The target is a GFA family protein from Pseudomonas.

Target sequence: MTEVYQGSCLCTAIRYELLTTPKAVTHCHCAQCRKGHGAAFASYASVPRSALRILNGAEYITQYSSSESVLREFCARCGSTLFWSRSQGEFTDWVSIALGTLD

Starting nanobody (both chains are numbered sequentially, with no antibody numbering scheme): QVQLVESGGGLVQAGGSLRLSCTASGYTSSILDIAWYRQAPGKERELVAAILSDGTTYYADSVKGRFTISRDNTKNTVSLQMDSLKPEDTAVYYCNANTRRGPRYRYGNFWGQGTQVTVSS

Here is the predicted structure of the unmutated complex.
Amino acid sequence: MTEVYQGSCLCTAIRYELLTTPKAVTHCHCAQCRKGHGAAFASYASVPRSALRILNGAEYITQYSSSESVLREFCARCGSTLFWSRSQGEFTDWVSIALGTLD
Amino acid sequence: QVQLVESGGGLVQAGGSLRLSCTASGYTSSILDIAWYRQAPGKERELVAAILSDGTTYYADSVKGRFTISRDNTKNTVSLQMDSLKPEDTAVYYCNANTRRGPRYRYGNFWGQGTQVTVSS
């Protein structure tokens, strides 16, 4: 059974789906995640990058390179943090979803 | 800009078959991740099937075993073979393309205009 998960940013301009169940729920307390989310920790779960589909608002997805190998993506309209991924090294074929954006 | 054209919709009796096609054209530098969605009146649009650039396929549980998604040899056309159709498959079927191909590529998202499928009892 393939379960489809849906998510969105705060202003709903960006809507996405996950074609697979997100895996490996992680609560990250590192300094970058705390600053990136404005929170005591960030909660993520991961899917293969190919399982993430953007349904609306692709033009509002903005990337920030927080290091040589880390990309953080957020909505240009409302600022909601959406995705975390590696741009090089291991696991470049995965993307982490900010759990609070799941509907 | 990527443009998607759906074809193959129509009226068919329950138990019958239809084959939908989605042809991508326009500015495309790579093989696209393509999905079919459907929307019945008064309902939310829902995923039906997807075929990724690496050939991986996904199916909604409601169509698994009855529908088959495939890509042609030129890789510009994606087909949805719909067998054993039921009245509840009646909907407008939409083709959707996502164009991201790596971590630093901008996201692209394109929808076709839709094709009506009507299954009568």

All structures and binding outcomes here were predicted by computation, and none was measured in the laboratory.

## Round 1: R100W

The replacement R100W, in the nanobody's CDR3, had a negative predicted effect. R100 had made no lasting contact with the target, yet with tryptophan there the complex could not be modelled reliably. No lost contact of R100 explained this, though the bulky indole may have disturbed the loop. The starting design remained the parent, the design on which the next round was built.

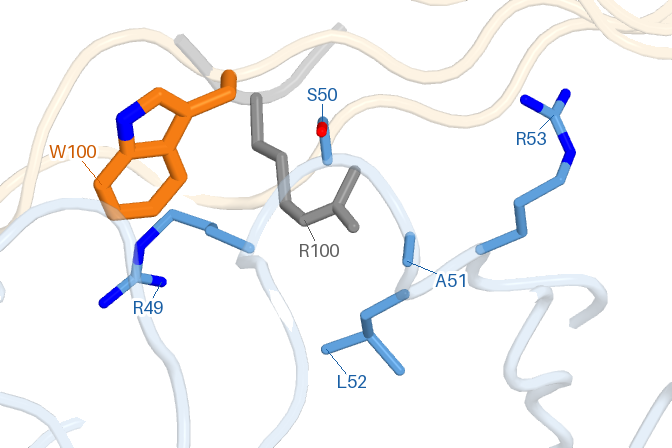
Close-up of R100W near target R49, S50 and R53, with the old side chain in gray, the new one in orange and target residues in blue. Dashes in these pictures mark polar contacts in a single prediction; the text goes by what most predictions agree on, which may be fewer bonds.

## Round 2: R100Q and N109Y

With R100Q and N109Y, both in CDR3, the nanobody was predicted to bind worse. N109 had rested against target I54 and L55 and hydrogen-bonded to the L55 backbone. The variant's position on the target was uncertain. Losing a small amide suited to an exposed strand backbone was a plausible cause, but the glutamine could also have contributed. Neither replacement was kept.

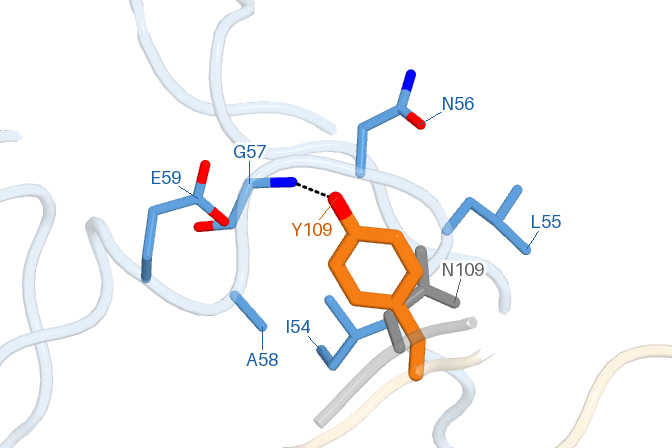
Close-up of N109Y beside target I54, L55 and N56.

## Round 3: S53R

S53R, in CDR2, was predicted to improve binding. Neither serine nor arginine at this nanobody position touched the target consistently. Elsewhere, nanobody P103 came to lie against target R49, and nanobody Y107 lost contact with target A58. These shifts did not clearly explain the gain, which may have been indirect. The variant became the parent.

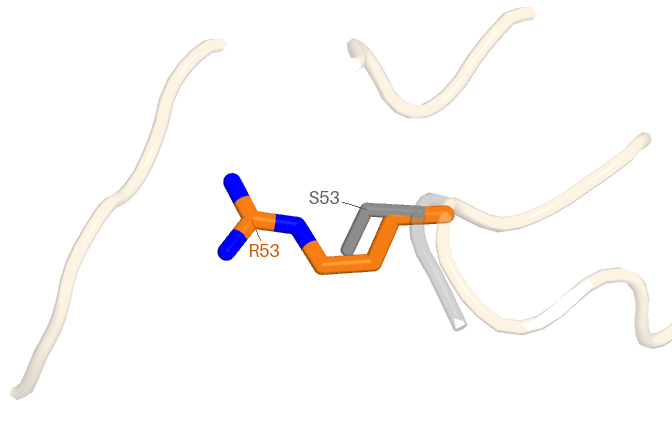
Close-up of S53R, with no target residue near enough to be drawn.

## Round 4: I34G and A35G

The predicted effect of I34G with A35G, in CDR1, was strongly negative. Nanobody A35 had sat against target R53, which I34 only grazed, and the variant had no dependable binding geometry. Adjacent glycines remove side-chain packing and loosen the backbone, so they may have weakened the nanobody's own structure as well as its support for that arginine. The parent was retained.

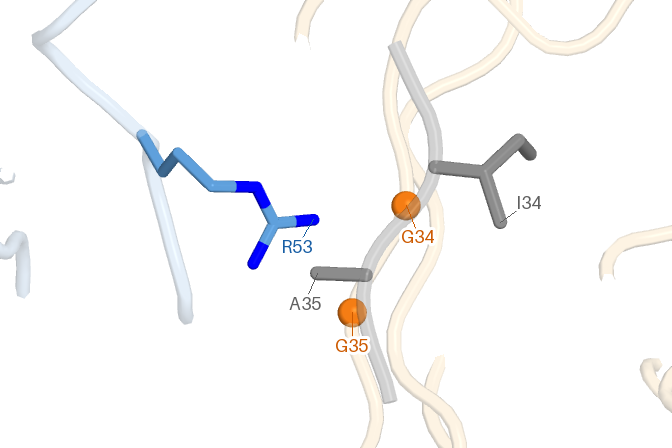
Close-up of I34G and A35G with target R53.

## Round 5: N96Y

N96Y alone, at the base of CDR3, was predicted to make binding much worse. N96 had hydrogen-bonded to target R53 through both its backbone and its side chain. With tyrosine, no trustworthy complex emerged. A large ring probably could not fit where the compact amide had met the arginine, and the replacement was dropped.

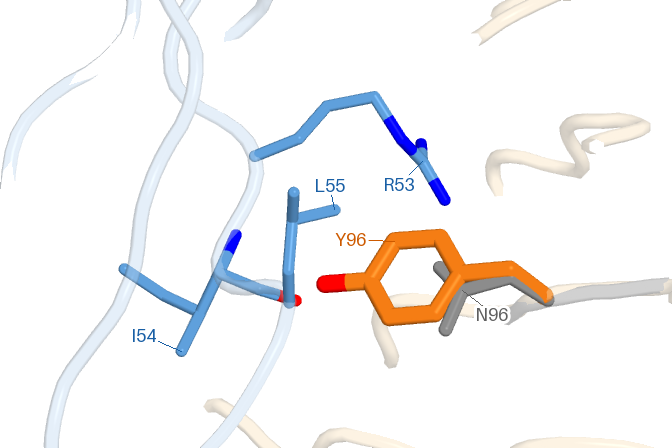
Close-up of N96Y, with the variant laid onto the parent's pose, near target R53, I54 and L55.

## Round 6: D33Q and R104N

Combining D33Q in CDR1 with R104N in CDR3 had a negative predicted effect. Where D33 had only brushed target R53, Q33 lay against it and hydrogen-bonded to it and to the backbone of target S50 and L52. However, R104 had contacted target L71 and S87, with a hydrogen bond to the latter, and the shorter N104 scarcely reached the surface. Nanobody A35 also lost contact with target R53 amid other shifts. The losses may have outweighed the new bonds, although the replacements could not be judged separately. Both were discarded.

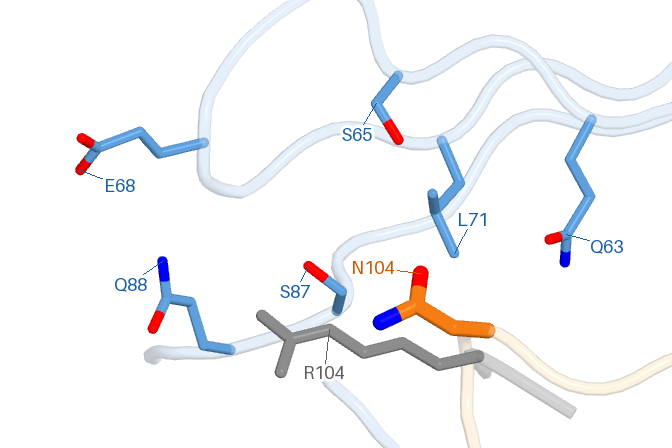
Close-up of R104N near target Q63, S65, L71 and S87.

## Round 7: I34Y and R104M

The variant carrying I34Y in CDR1 and R104M in CDR3 was predicted to bind far worse, and it could not be placed on the target with confidence. Methionine could not reproduce the side-chain hydrogen bonding of R104 near target S87. I34 had hardly touched the target, but this position usually points into a nanobody's core, where tyrosine might be too large. Either could have been responsible, and the parent stayed unchanged.

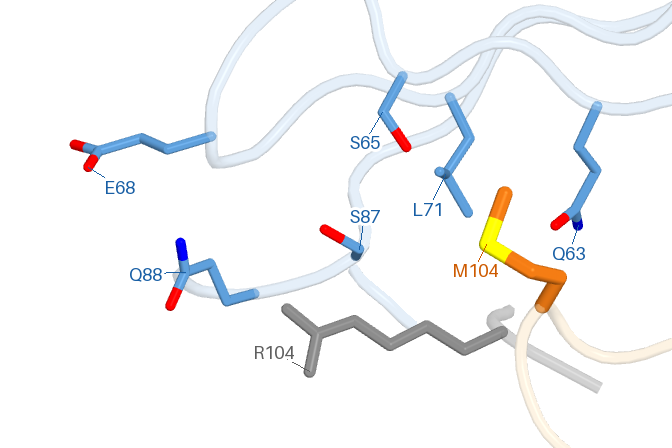
Close-up of R104M near target Q63, L71 and S87.

## Round 8: D33S and R100Y

The predicted effect of D33S in CDR1 together with R100Y in CDR3 was positive. D33 and R100 had made only glancing contact with target R53 and R49, respectively. Now S33 hydrogen-bonded to target R53, while Y100 lay against target R49 and hydrogen-bonded to it. Nanobody L32 also gained contact with target R49 and S50, although a few interactions elsewhere were lost.

Tyrosine offers an arginine a flat ring and a hydroxyl without a competing positive charge, which may have suited this site. Credit belonged to the pair, and both were carried forward in the new parent.

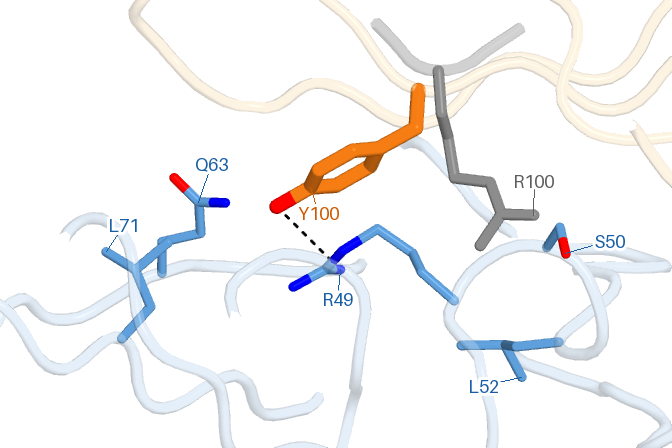
Close-up of R100Y near target R49, S50, Q63 and L71.

## Round 9: N98G and Y105L

N98G and Y105L, both in CDR3, weakened predicted binding. N98 had leaned on target R53 and hydrogen-bonded to the backbone of target I54, whereas glycine kept only a faint contact with R53. In the parent, Y105 lay against target L71 and S87 and hydrogen-bonded to Q63 and the S87 backbone; leucine merely brushed Q63. Nanobody N109 picked up a bond to the I54 backbone, apparently too little to compensate. Neither replacement was adopted.

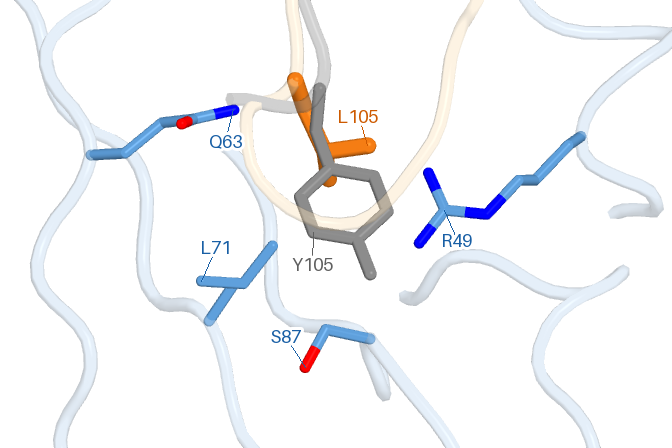
Close-up of Y105L near target R49, Q63, L71 and S87.

## Round 10: L32I and N98Y

Pairing L32I in CDR1 with N98Y in CDR3 had a strongly negative predicted effect. No reliable complex was obtained, so the new contacts were unknown. L32 had touched target R49 and S50, and N98 had fitted against target R53 and the I54 backbone. Tyrosine may have crowded that strand, though the altered branching of isoleucine could also have mattered. The parent was kept.

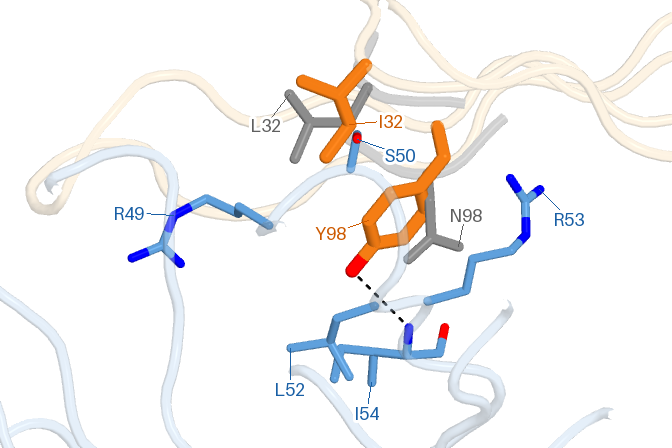
Close-up of L32I and N98Y near target R49, S50, R53 and I54.

## Round 11: Y100T

With Y100T in CDR3, the design was predicted to bind worse. Threonine lost tyrosine's packing and hydrogen bond with target R49 and found no regular partner. Nanobody L32 also lost contact with R49, and nanobody Y105 lost its bond to the target S87 backbone. This single replacement showed that Y100 mattered, probably through its reach and shape: a short hydroxyl side chain did not substitute, and tryptophan had fared poorly in round 1. Y100 stayed.

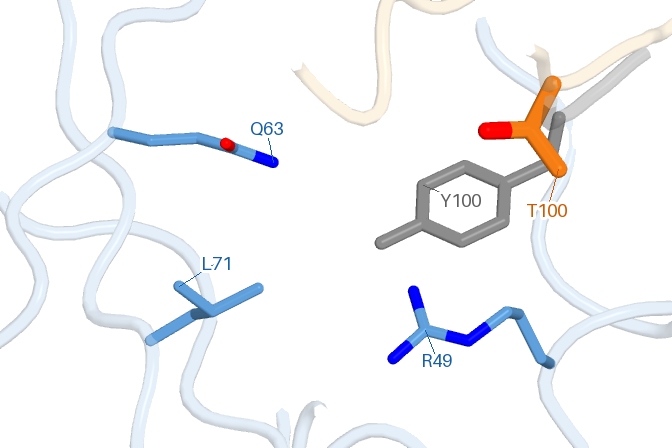
Close-up of Y100T near target R49, Q63 and L71.

## Round 12: L52V and A97P

L52V in CDR2 with A97P in CDR3 was predicted to bind much worse. Nanobody L52 had covered target S50 and A51 in a short helix, but the shorter valine only skimmed S50. Position 97 remained marginal to target R53, yet the nearby nanobody N98 and Y100 lost their hydrogen bonds to the target I54 backbone and R49. Proline may have distorted CDR3 while valine reduced packing. Despite some contacts gained elsewhere, the pair was rejected.

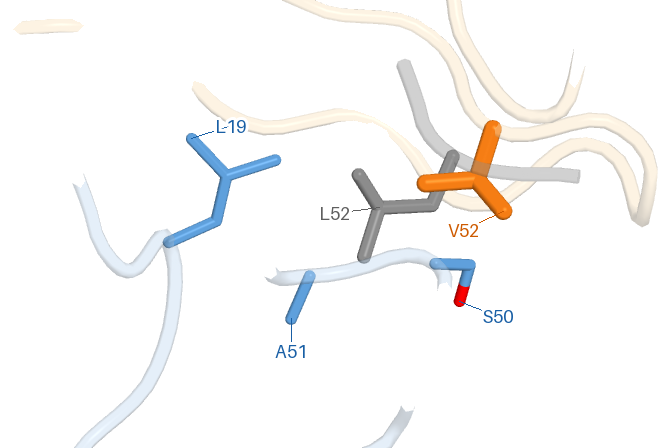
Close-up of L52V near target L19, S50 and A51.

## Round 13: A35F

The predicted effect of A35F, in CDR1, was large and negative. Alanine's methyl group had fitted against target R53, and phenylalanine left the binding arrangement unresolved. The ring probably took up space that the arginine needed. Together with round 4, this suggested a close fit that suited alanine, which was retained.

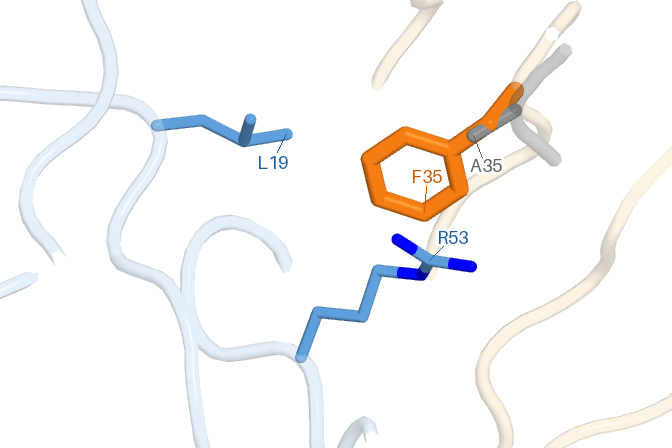
Close-up of A35F with target L19 and R53.

## Round 14: N98H

N98H, in CDR3, was predicted to worsen binding. Histidine preserved asparagine's contact with target R53 and its bond to the I54 backbone, and it added packing against I54 and a bond to the target L52 backbone. The contacts therefore did not explain the decline, and a richer set of them was no guarantee of a better prediction. The parent kept N98.

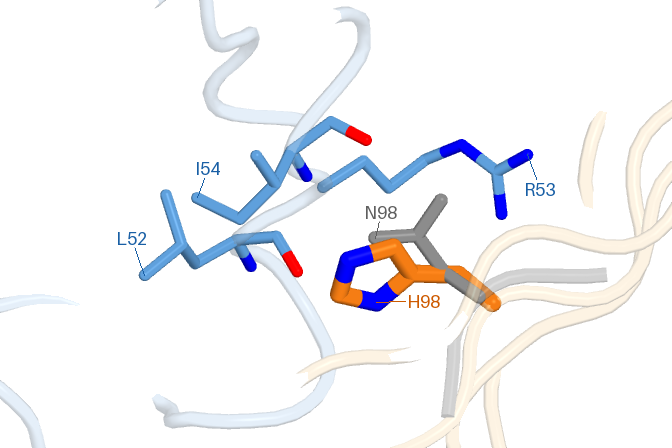
Close-up of N98H along target L52, R53 and I54.

## Round 15: Y59S and Y107F

Y59S in CDR2 and Y107F in CDR3 together had a negative predicted effect. The backbone of Y59 had hydrogen-bonded to target T2, and S59 no longer engaged the target. Y107 had nestled against target I54, I61 and E73, hydrogen-bonding to E73. Phenylalanine still found hydrophobic partners in target L52, I54, I61 and F83, but lacked the hydroxyl for that bond. Either loss could have contributed, and both tyrosines were kept.

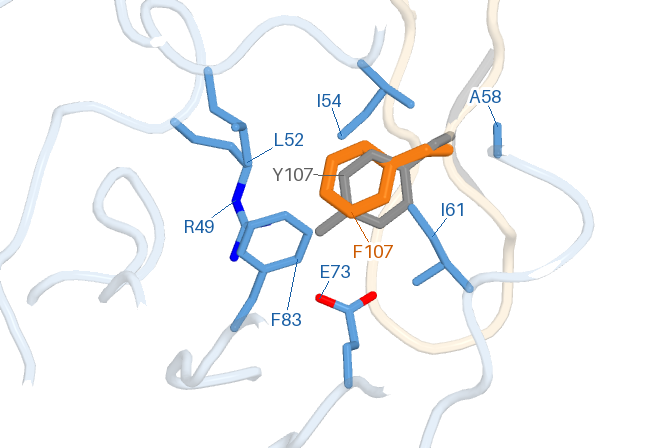
Close-up of Y107F among target L52, I54, I61, E73 and F83.

## Round 16: Y107I

Y107I, in CDR3, also led to worse predicted binding. Isoleucine touched only target I54, giving up I61 and the hydrogen bond to E73. Nanobody Y105 lost its contact with target L71 and its bond to the S87 backbone as well. Consistent with round 15, this site seemed to favor a ring with a polar tip over a purely hydrophobic side chain. The parent was unchanged.

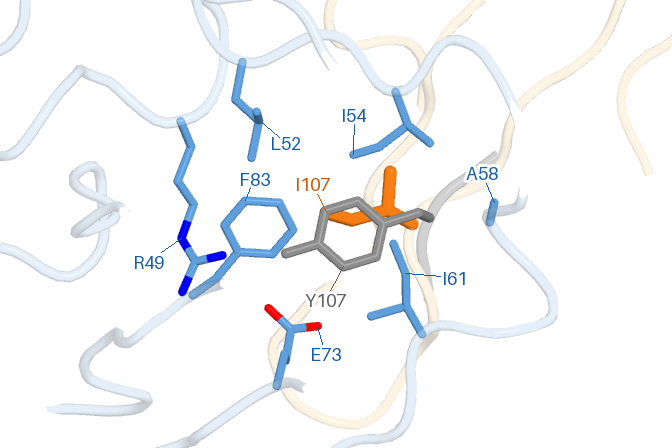
Close-up of Y107I near target I54, I61, E73 and F83.

## Round 17: L32M and L52M

With L32M in CDR1 and L52M in CDR2, the nanobody was predicted to bind better. M52 kept leucine's contacts with target S50 and A51 and extended to L19 and T20. M32 held on to target S50 but lost R49. Nanobody A50 gained contact with target L19, and nanobody N96 and N109 gained hydrogen bonds to target R53 and the I54 backbone, while Y100 lost its bond to R49.

The longer, flexible methionine at position 52 may have filled the surface more fully, in keeping with valine's poor reach in round 12, though neither methionine was tested alone. This variant became the parent.

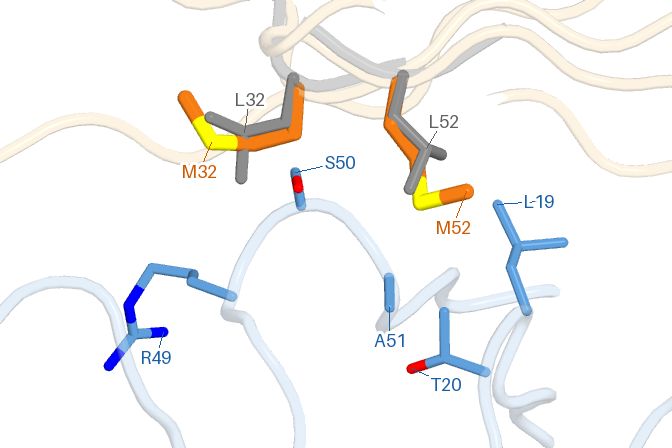
Close-up of L32M and L52M near target L19, T20, R49, S50 and A51.

## Round 18: A35V and N98V

The predicted effect of A35V in CDR1 with N98V in CDR3 was strongly negative. Both valines still touched target R53, but V98 could not make asparagine's side-chain bond to the target I54 backbone. Nanobody S33 lost its backbone bond to target R53, and nanobody L47 and Y58 lost contact with target V4 and L19, respectively. Branched side chains beside the arginine may have pushed the surfaces out of alignment. Neither replacement was kept.

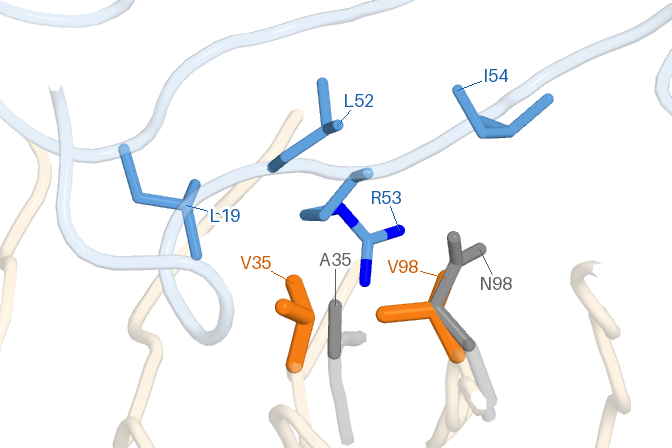
Close-up of A35V and N98V near target L19, R53 and I54.

## The final design

The best design overall came from round 17 and carried L32M, D33S, L52M, S53R and R100Y. It was predicted to bind far better than the starting nanobody, with moderate confidence in the modelled interface.

Final sequence: QVQLVESGGGLVQAGGSLRLSCTASGYTSSIMSIAWYRQAPGKERELVAAIMRDGTTYYADSVKGRFTISRDNTKNTVSLQMDSLKPEDTAVYYCNANTYRGPRYRYGNFWGQGTQVTVSS

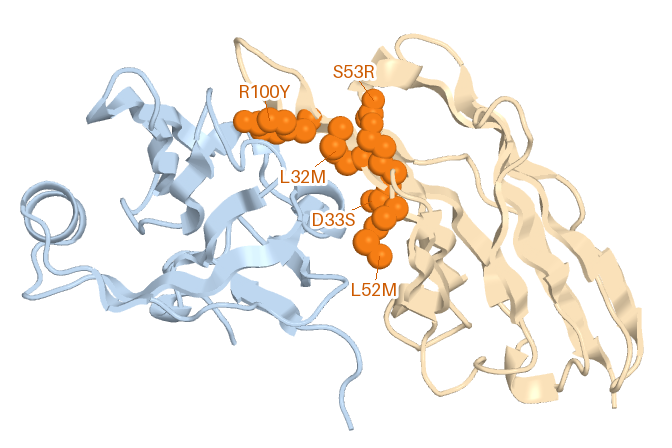
The whole final complex, with the target in pale blue, the nanobody in pale orange and side chains that differ from the start as orange spheres.

## What the target wants from a binder

The predictions favored a close, largely polar fit around target R53 and its strand. Nanobody S33, Y37 and N96 hydrogen-bonded to that arginine, A35 and N98 lay against it, and N98 and N109 bonded to the neighboring target backbone. Alanine suited position 35, and compact amides suited 96 and 98.

Around this center, the predictions favored nanobody tyrosines: Y100 against target R49, Y105 against L71 and S87, and Y107 across I54 and I61 with its hydroxyl near E73. They also favored methionines at 32 and 52 as a pair, the latter spanning target L19, T20, S50 and A51. Arginine at nanobody position 53 helped for reasons the contacts left unclear.

The predictions argued against larger side chains at 35, 96 and 98, tryptophan or threonine at 100, and isoleucine at 107. Glycines at 34 and 35, proline at 97 and replacements of R104 also appeared in poorer designs, although only in combinations, so the case against each was less certain.